Client: The target is a LexA family protein from Bacillaceae.

Target sequence: MGYEIVGPETVSGREVFGLLVKEDSMVGDGIYNGDTVIVVKQREISSSDIAVVAINEDEATLKRVKCEGEICMLMPSNPSLQPSLVPIKDVFIIGKVIQSRRYFE

Starting antibody Fv: VH: QVQLVQSGAEVKKPGASVKVSCKASGYSDNIYRMHWVRQAPGQGLEWMGTISVQGGATNYAQKFQGRVSMTRDTSTSTVYMELSSLRYEDTAVYYCARREYELDYLTLILRPAEKDYWGQGTLVTVSS VL: QSVLTQPASVSGSPGQSITISCTGTSSDVGDGKYLSWYQQHPGKAPKLMIYELNKRASGVSSRFSGSKSGNTASLTISGLQAEDEADYYCFSRLKGSNYVFGGGTKLTVL

Predicted complex (target, then binder):
């Protein structure tokens, strides 16, 4: 069992998709395991956005991302987790989280 | 679909520089890296480096460190490769290649797309 | 010289199967996640045939397959045809995010 995509949609001319969260990196922002996040597929991200990000061809995760020079800081929102520093050449920004949804059924 | 069109053939003298352009047309919002690859006459393919979509970050083969510069112009969807201090052995066809990536929604692993895109090649001849 | 070693040439007759090898270290080939195969006919740009060790690229015939054993990746072409005569290159991302092509293999169909 992994992340699921609900299916591609268009919101105001932007392609979005849903991902089932299977991690706890953004619990400080109220995003928990089992929630669905709605993601705009885009590469442009600000340091305040919650991004879907991958380091190389690997598993994607939710983080805030700030890049200066040739280094990016990937910042979780979880007191149990630490930021990581990653060379910018290895970072792929997949999209920007714009919603989270939680279902109780 | 994406198409890559490269600048025309060039003839240069030893010690000069050459700048080859690679313009993308068509639409794709996929994440990608642009590779530069060269092939001397009768020889194999040689990887020179990449320029990534994230801030234009570059990664060069050690052999070309100090002589190669890769840049991009996002307003024209064009990437450039400049090779300086040219030698006779730099005579080659130079290719740009775009490797795209897709998120596998079942595994959430970012994976290479099943198709890539190559420019038509640019012959650079270094002769006196 | 390339860190990915391929034979300089291989040959086969129409209808036969042939295998082209690509050998590196465990860090060069690994589990094959980053290993691709390219076909190149004279005067043309390379064409992606196999990616992620054993996945066929878009539009590639099922006669082409990829595999590995230890640090040797293999491209197998079954039912060899005249149009398969070309140069073949393995291509991989190495540790540290550098890339390398193998030295290339000329396939001759006799």
């Amino acid at each position: 069992m992994g992340y699921e995509i609900v299916g591609p949609e268009t919101v105001s001319g932007r392609e979005v998709f849903g991902l089932l969260v299977k991690e706890d990196s953004m619990v400080g922002d109220g995003i928990y395991n089992g929630d669905t996040v709605i993601v705009v597929k885009q590469r442009e991200i600000s340091s305040s956005d919650i991004a879907v990000v991958a380091i190389n061809e690997d598993e994607a995760t939710l983080k805030r991302v700030k890049c200066e020079g040739e280094i990016c800081m990937l910042m979780p929102s979880n007191p149990s987790l630490q930021p990581s520093l990653v060379p910018i050449k290895d970072v792929f920004i997949i999209g920007k989280v714009i919603q989270s949804r939680r279902y109780f059924e | 679909q994406v198409q890559l069109v490269q600048s025309g053939a060039e003839v240069k003298k030893p010690g000069a520089s050459v700048k080859v352009s690679c313009k993308a047309s068509g639409y794709s919002d996929n994440i990608y890296r642009m590779h530069w690859v060269r092939q001397a006459p009768g020889q194999g393919l040689e990887w020179m480096g990449t320029i990534s979509v994230q801030g234009g970050a570059t990664n060069y083969a050690q052999k070309f460190q100090g002589r190669v510069s890769m840049t991009r112009d996002t307003s024209t969807s064009t990437v450039y490769m400049e090779l300086s201090s040219l030698r006779y052995e730099d005579t080659a066809v130079y290719y740009c290649a775009r490797r795209e990536y897709e998120l596998d929604y079942l595994t959430l692993i970012l994976r290479p797309a099943e198709k890539d895109y190559w420019g038509q090649g640019t012959l650079v001849t270094v002769s006196s | 010289q390339s860190v990915l070693t391929q034979p300089a040439s291989v040959s086969g007759s129409p209808g036969q199967s042939i295998t082209i090898s690509c050998t590196g270290t465990s860090s060069d080939v690994g589990d094959g996640k980053y290993l691709s195969w390219y076909q190149q006919h004279p005067g043309k740009a390379p064409k992606l045939m196999i990616y992620e060790l054993n996945k066929r690229a878009s539009g590639v015939s099922s006669r082409f397959s990829g595999s590995k054993s230890g640090n040797t990746a293999s491209l197998t072409i079954s039912g060899l045809q005249a149009e398969d005569e070309a140069d073949y290159y393995c291509f991989s991302r190495l540790k540290g995010s550098n890339y390398v092509f193998g030295g290339g293999t000329k396939l001759t169909v006799l």

Consultant: All structures and binding changes here are predictions, not measurements.

Client: Numbering each chain sequentially, what about HC Arg33 to Lys with HC Ile109 to Val?

Consultant: That design is expected to be a much weaker binder. HC Arg33 hydrogen-bonds to target Asn56 and the Lys89 backbone and lies against Phe92, while HC Ile109 contacts target Asp58 and Glu59. The variant cannot be placed reliably. Lysine may fail to replace arginine's flat, branched tip, but neither swap is isolated.

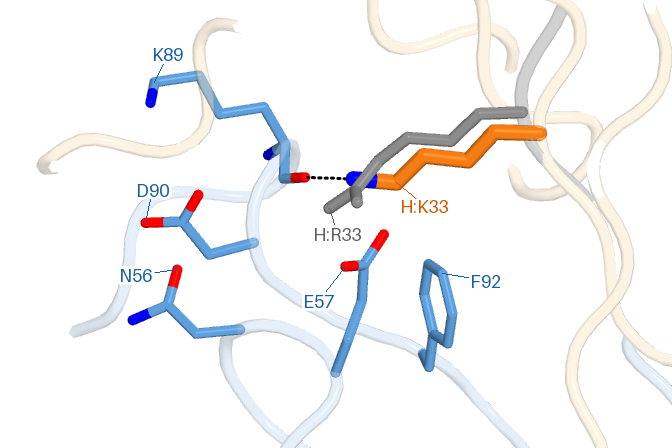
HC Arg33 to Lys, with the old side chain gray, the new one orange and target residues, including Asn56, Lys89 and Phe92, blue. These views use one predicted model apiece and draw its polar contacts as dashes; only those that persist from model to model count as bonds in the text.

Client: HC Ile31 to Thr with HC Leu108 to Asp?

Consultant: Much weaker binding is expected, with no trustworthy model of the complex. HC Ile31 covers target Phe92 and Ile94; HC Leu108 meets target Leu19 and forms a backbone hydrogen bond with Ala60. Polar replacements plausibly suit these greasy surfaces poorly.

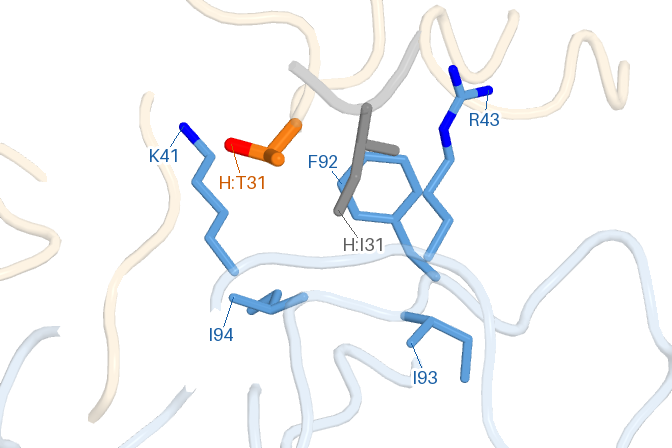
HC Ile31 to Thr near target Phe92 and Ile94.

Client: HC Leu108 to Arg with LC Leu35 to Val?

Consultant: This is expected to be a much stronger binder and becomes the baseline. HC Arg108 keeps the contacts with target Leu19 and Ala60 and adds a hydrogen bond to the Leu20 backbone. Its long stem can stand in for leucine while its tip reaches polar partners. LC position 35 makes no lasting target contact either way, though it could contribute indirectly.

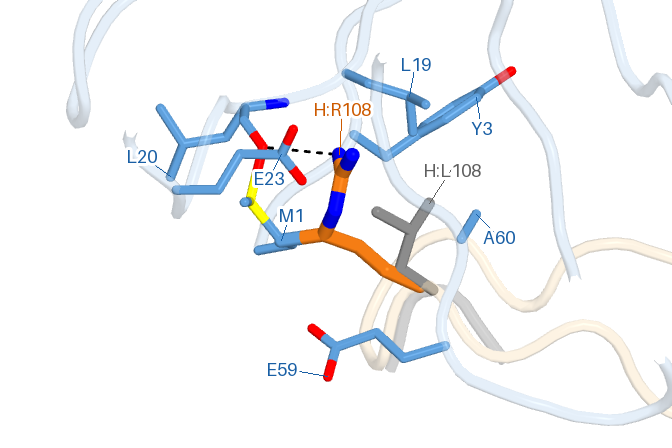
HC Leu108 to Arg near target Leu19, Leu20 and Ala60.

Client: HC Tyr32 to Leu with HC Tyr105 to Leu?

Consultant: Expect a much weaker binder. HC Tyr32 only grazes target Arg43, and HC Tyr105 rests against target Phe17. With both rings gone, the binding geometry is uncertain, and this pair cannot show which matters.

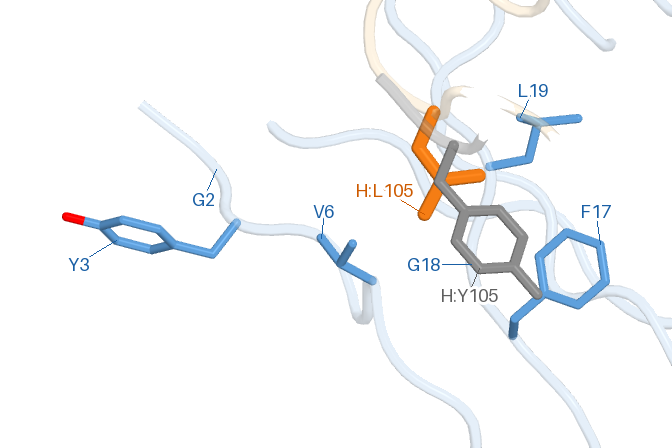
HC Tyr105 to Leu near target Phe17 and Leu19.

Client: HC Leu106 to Tyr, HC Arg108 to Tyr and HC Ile109 to Phe?

Consultant: The predicted result is a much weaker binder. HC Tyr106 gains a backbone hydrogen bond to target Lys22. HC Tyr108 keeps arginine's contacts and also leans on target Leu20 and Lys22, and HC Phe109 stays against target Asp58 and Glu59. These contacts don't explain the drop, though losing a positive charge near acidic residues might.

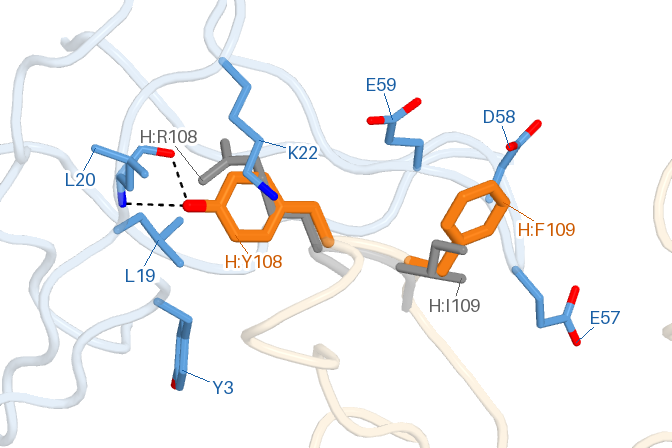
HC Arg108 to Tyr and HC Ile109 to Phe near target Leu19, Lys22, Asp58 and Glu59.

Client: HC Tyr101 to Met, HC Ile109 to Val and LC Arg93 to Tyr?

Consultant: This too is expected to bind much more weakly. HC Met101 still touches target Glu57 and Phe92 but loses tyrosine's hydrogen bond to Glu57. LC Tyr93 gives up arginine's salt bridge to that glutamate and its contact with target Asn56. HC Val109 retains isoleucine's neighbors. Stripping Glu57 of polar partners is the likely cost.

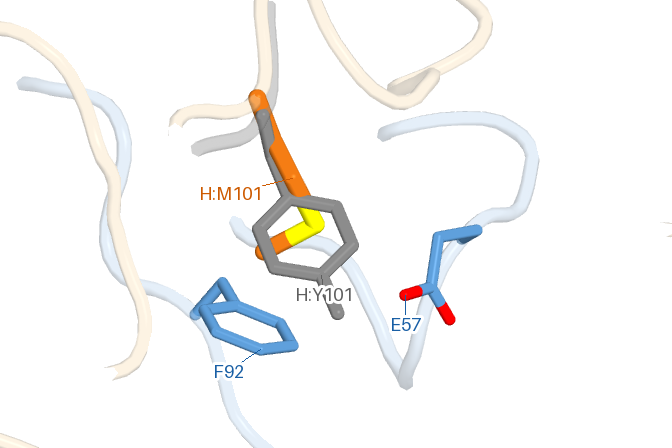
HC Tyr101 to Met beside target Glu57 and Phe92.

Client: HC Tyr32 to His, HC Arg33 to Tyr and HC Leu110 to Ile?

Consultant: A much weaker binder is expected, and no dependable placement emerges. The swaps put at risk HC Arg33's hydrogen bonds and HC Leu110's fit against target Ala54, Phe92 and Ile94. Isoleucine branches nearer the backbone, which might disturb that position's backbone bond to target Asp58, but any of the three could be responsible.

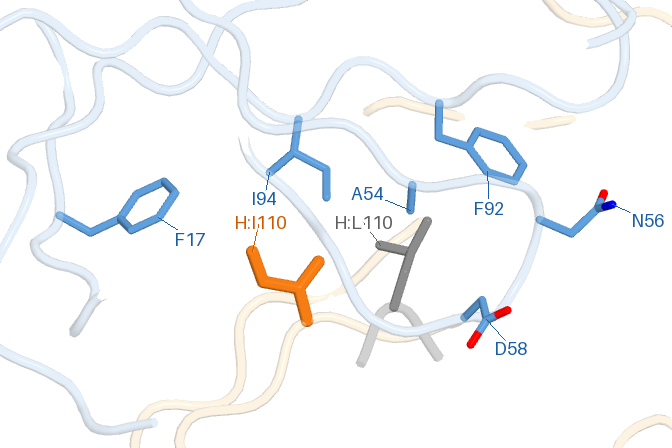
HC Leu110 to Ile, overlaid on the earlier design's pose, near target Ala54, Asp58, Phe92 and Ile94.

Client: HC Tyr32 to Ile alone?

Consultant: That single swap is expected to give a much weaker binder, again without a credible complex. Tyrosine's faint contact with target Arg43 hardly explains it. The ring may instead support the loop carrying HC Ile31 and Arg33.

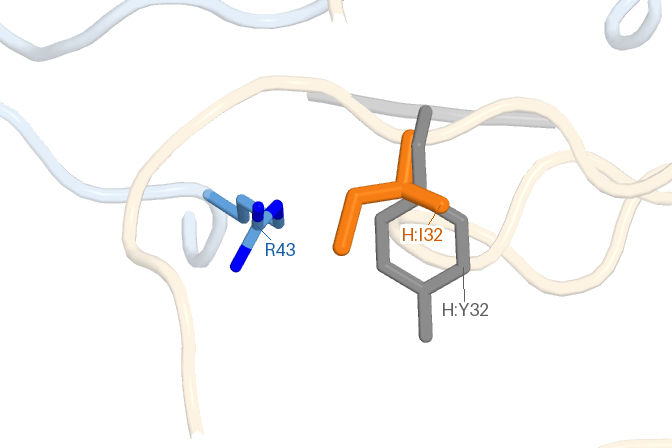
HC Tyr32 to Ile beside target Arg43.

Client: HC Ser28 to Arg with HC Asp29 to Asn?

Consultant: Predicted binding is much weaker. HC Asn29 escapes repulsion from target Glu15 but trades aspartate's salt bridge with target Lys41 for a hydrogen bond to its backbone. HC Arg28, like serine, finds no regular partner, and HC Asn30 loses its backbone bond to target Arg43. A more positive loop probably suits this basic patch poorly.

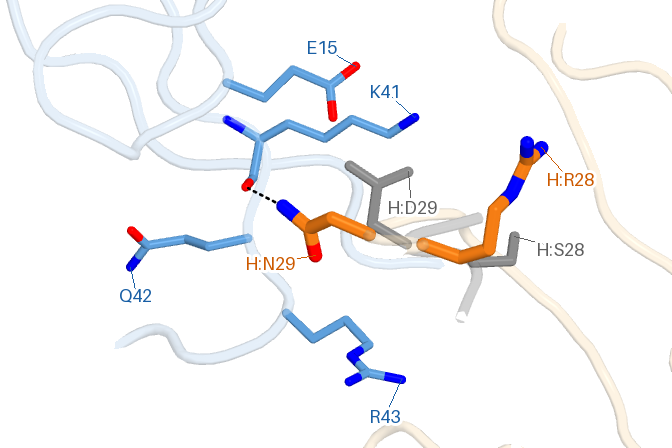
HC Asp29 to Asn and HC Ser28 to Arg near target Glu15, Lys41 and Arg43.

Client: HC Ser52 to Gln?

Consultant: It is expected to be a stronger binder, so it becomes the baseline. Serine makes no consistent target contact, whereas glutamine hydrogen-bonds to the backbone of target Val91 and lies against Phe92. Its extra length apparently brings an amide within reach of that strand.

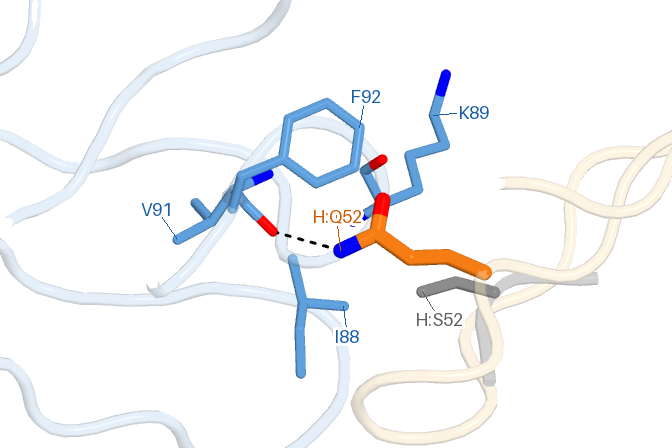
HC Ser52 to Gln near target Val91 and Phe92.

Client: HC Val53 to Ser with HC Leu110 to Pro?

Consultant: This is expected to be a weaker binder. HC Ser53 gains contact with target Arg43. HC Pro110 keeps target Ala54 and Phe92 and meets Glu57, but loses Ile94 and the Asp58 backbone bond, probably because proline has no backbone NH. HC Arg33 also exchanges its hydrogen bonds for a salt bridge with target Glu57, and HC Gln52 slips off target Phe92.

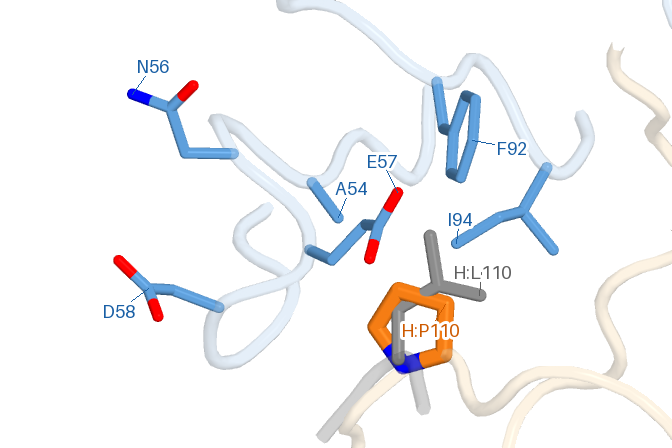
HC Leu110 to Pro near target Ala54, Asp58, Phe92 and Ile94.

Client: HC Tyr32 to Arg, HC Leu103 to Phe and LC Gly96 to Leu?

Consultant: Expect a much weaker binder, with its placement in doubt. In the baseline, HC Leu103 nestles against target Phe17 and Ile94, and LC Gly96 makes a backbone hydrogen bond to target Lys89. Bulkier residues might crowd either site, although replacing HC Tyr32 could suffice.

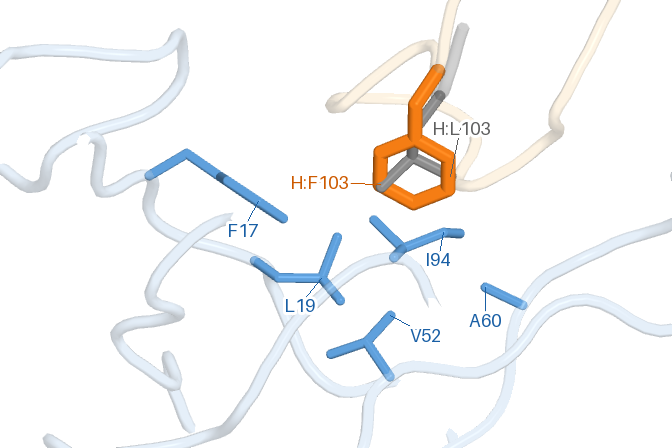
HC Leu103 to Phe near target Phe17, Leu19 and Ile94.

Client: HC Tyr105 to Leu by itself?

Consultant: Binding is expected to be about the same, so the baseline stands. Leucine keeps the contact with target Phe17 and adds Tyr3. The ring seems dispensable, which points to HC Tyr32 to Leu as the trouble in their earlier pairing.

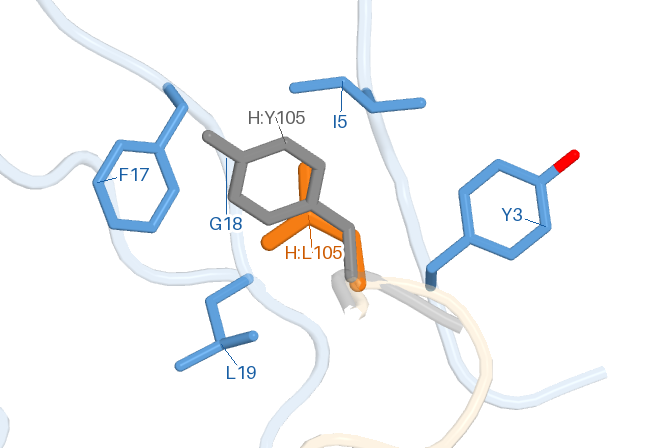
HC Tyr105 to Leu near target Tyr3 and Phe17.

Client: HC Ile31 to Pro?

Consultant: The prediction is essentially unchanged binding, and the swap is not kept. Proline holds target Phe92 but loses Ile94. HC Ser28 gains a backbone bond to target Arg43 and HC Asp29 settles against target Lys41, while HC Arg98 sits near the like-charged Arg43. Gains and losses seem to cancel.

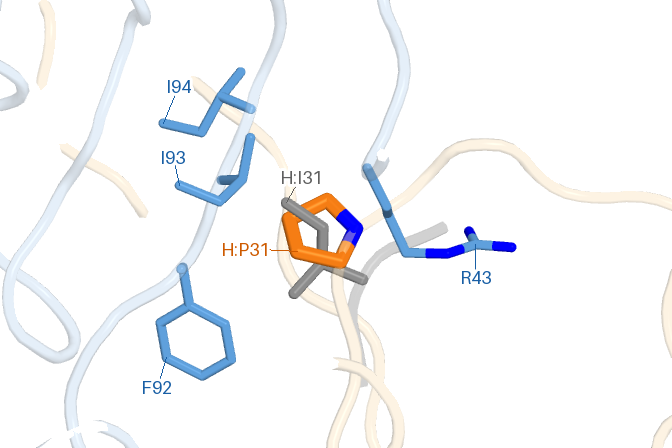
HC Ile31 to Pro near target Arg43, Phe92 and Ile94.

Client: HC Ile31 to Pro, HC Val53 to Ser and HC Tyr105 to Leu together?

Consultant: The combination is expected to be a stronger binder and is the new baseline. HC Pro31 stays on target Phe92, HC Leu105 stays on target Phe17, and HC Ser53 brushes target Arg43 and Phe92. The HC Ser28 and Asp29 gains recur, and HC Tyr32 meets Arg43 as HC Gln54 leaves it. Serine may give the proline-bearing loop room to settle, but no design isolates it.

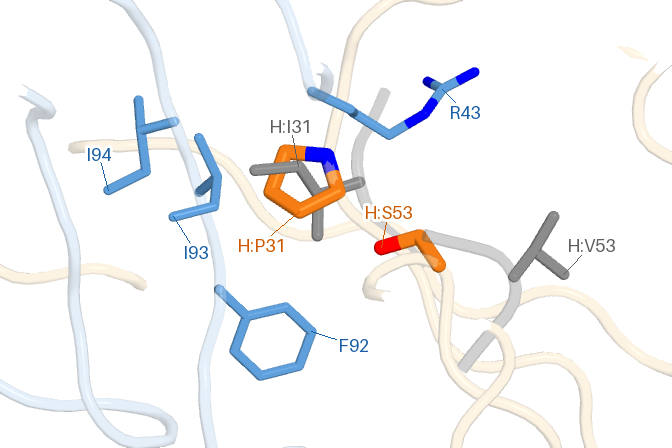
HC Ile31 to Pro and HC Val53 to Ser near target Arg43 and Phe92.

Client: HC Asn59 to Lys with HC Leu103 to Val?

Consultant: That is expected to bind much more weakly, and no convincing complex forms in the model. HC Asn59 lies against target Lys89, which could repel another lysine. Valine may be too short to span target Phe17, Leu19 and Ile94 as HC Leu103 does. Either could account for it.

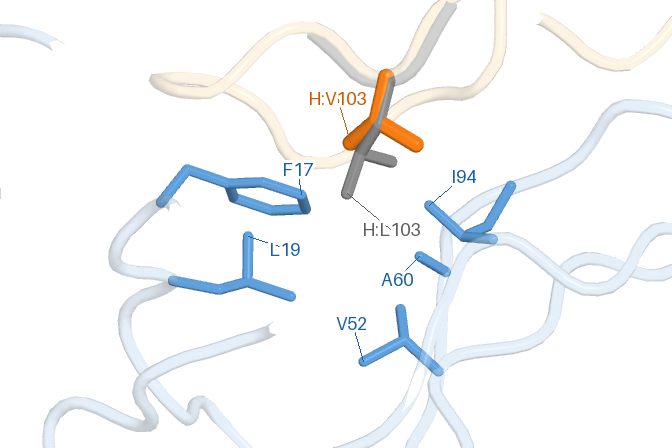
HC Leu103 to Val near target Phe17, Leu19 and Ile94.

Client: Which design comes out best?

Consultant: The one carrying HC Pro31, Gln52, Ser53, Leu105 and Arg108 with LC Val35. It is expected to be a much stronger binder than the start, and its interface is modelled with confidence.

Final sequence: VH: QVQLVQSGAEVKKPGASVKVSCKASGYSDNPYRMHWVRQAPGQGLEWMGTIQSQGGATNYAQKFQGRVSMTRDTSTSTVYMELSSLRYEDTAVYYCARREYELDLLTRILRPAEKDYWGQGTLVTVSS VL: QSVLTQPASVSGSPGQSITISCTGTSSDVGDGKYVSWYQQHPGKAPKLMIYELNKRASGVSSRFSGSKSGNTASLTISGLQAEDEADYYCFSRLKGSNYVFGGGTKLTVL

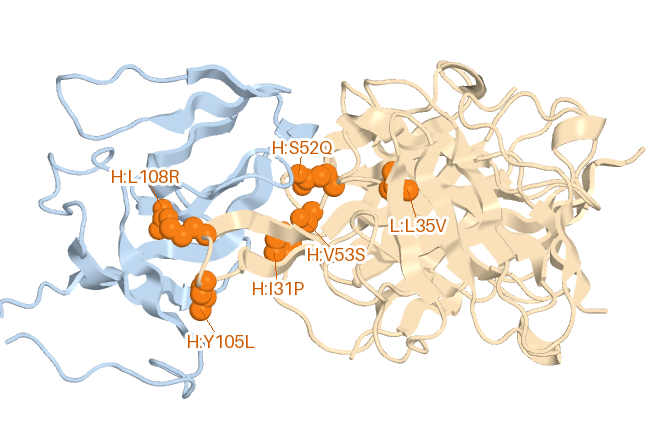
The final complex, with the target pale blue, the binder pale orange and side chains differing from the start as orange spheres.

Client: What does this target want from a binder?

Consultant: The predictions favor nonpolar cover for target Phe17, Leu19, Ala54, Phe92 and Ile94, supplied by HC Leu103, Leu110, Leu105 and Pro31. Backbone hydrogen bonds from HC positions 108 and 110 hold target Ala60 and Asp58.

Around that core, they favor long polar side chains. HC Arg33 bonds to target Asn56 and the Lys89 backbone, and HC Gln52 to the Lys89 and Val91 backbones. In the final model, LC Arg93 pairs with target Glu57, beside HC Tyr101, and HC Arg108 with target Glu59.

They favor keeping HC Tyr32 despite its modest contact, and HC Asp29 near target Lys41 and Arg43. Though mostly seen in combined swaps, the things to avoid appear to be reshaping HC Leu103 or Leu110, removing those arginines, crowding HC positions 106 to 109 with rings, and adding positive charge near target Lys41, Arg43 or Lys89.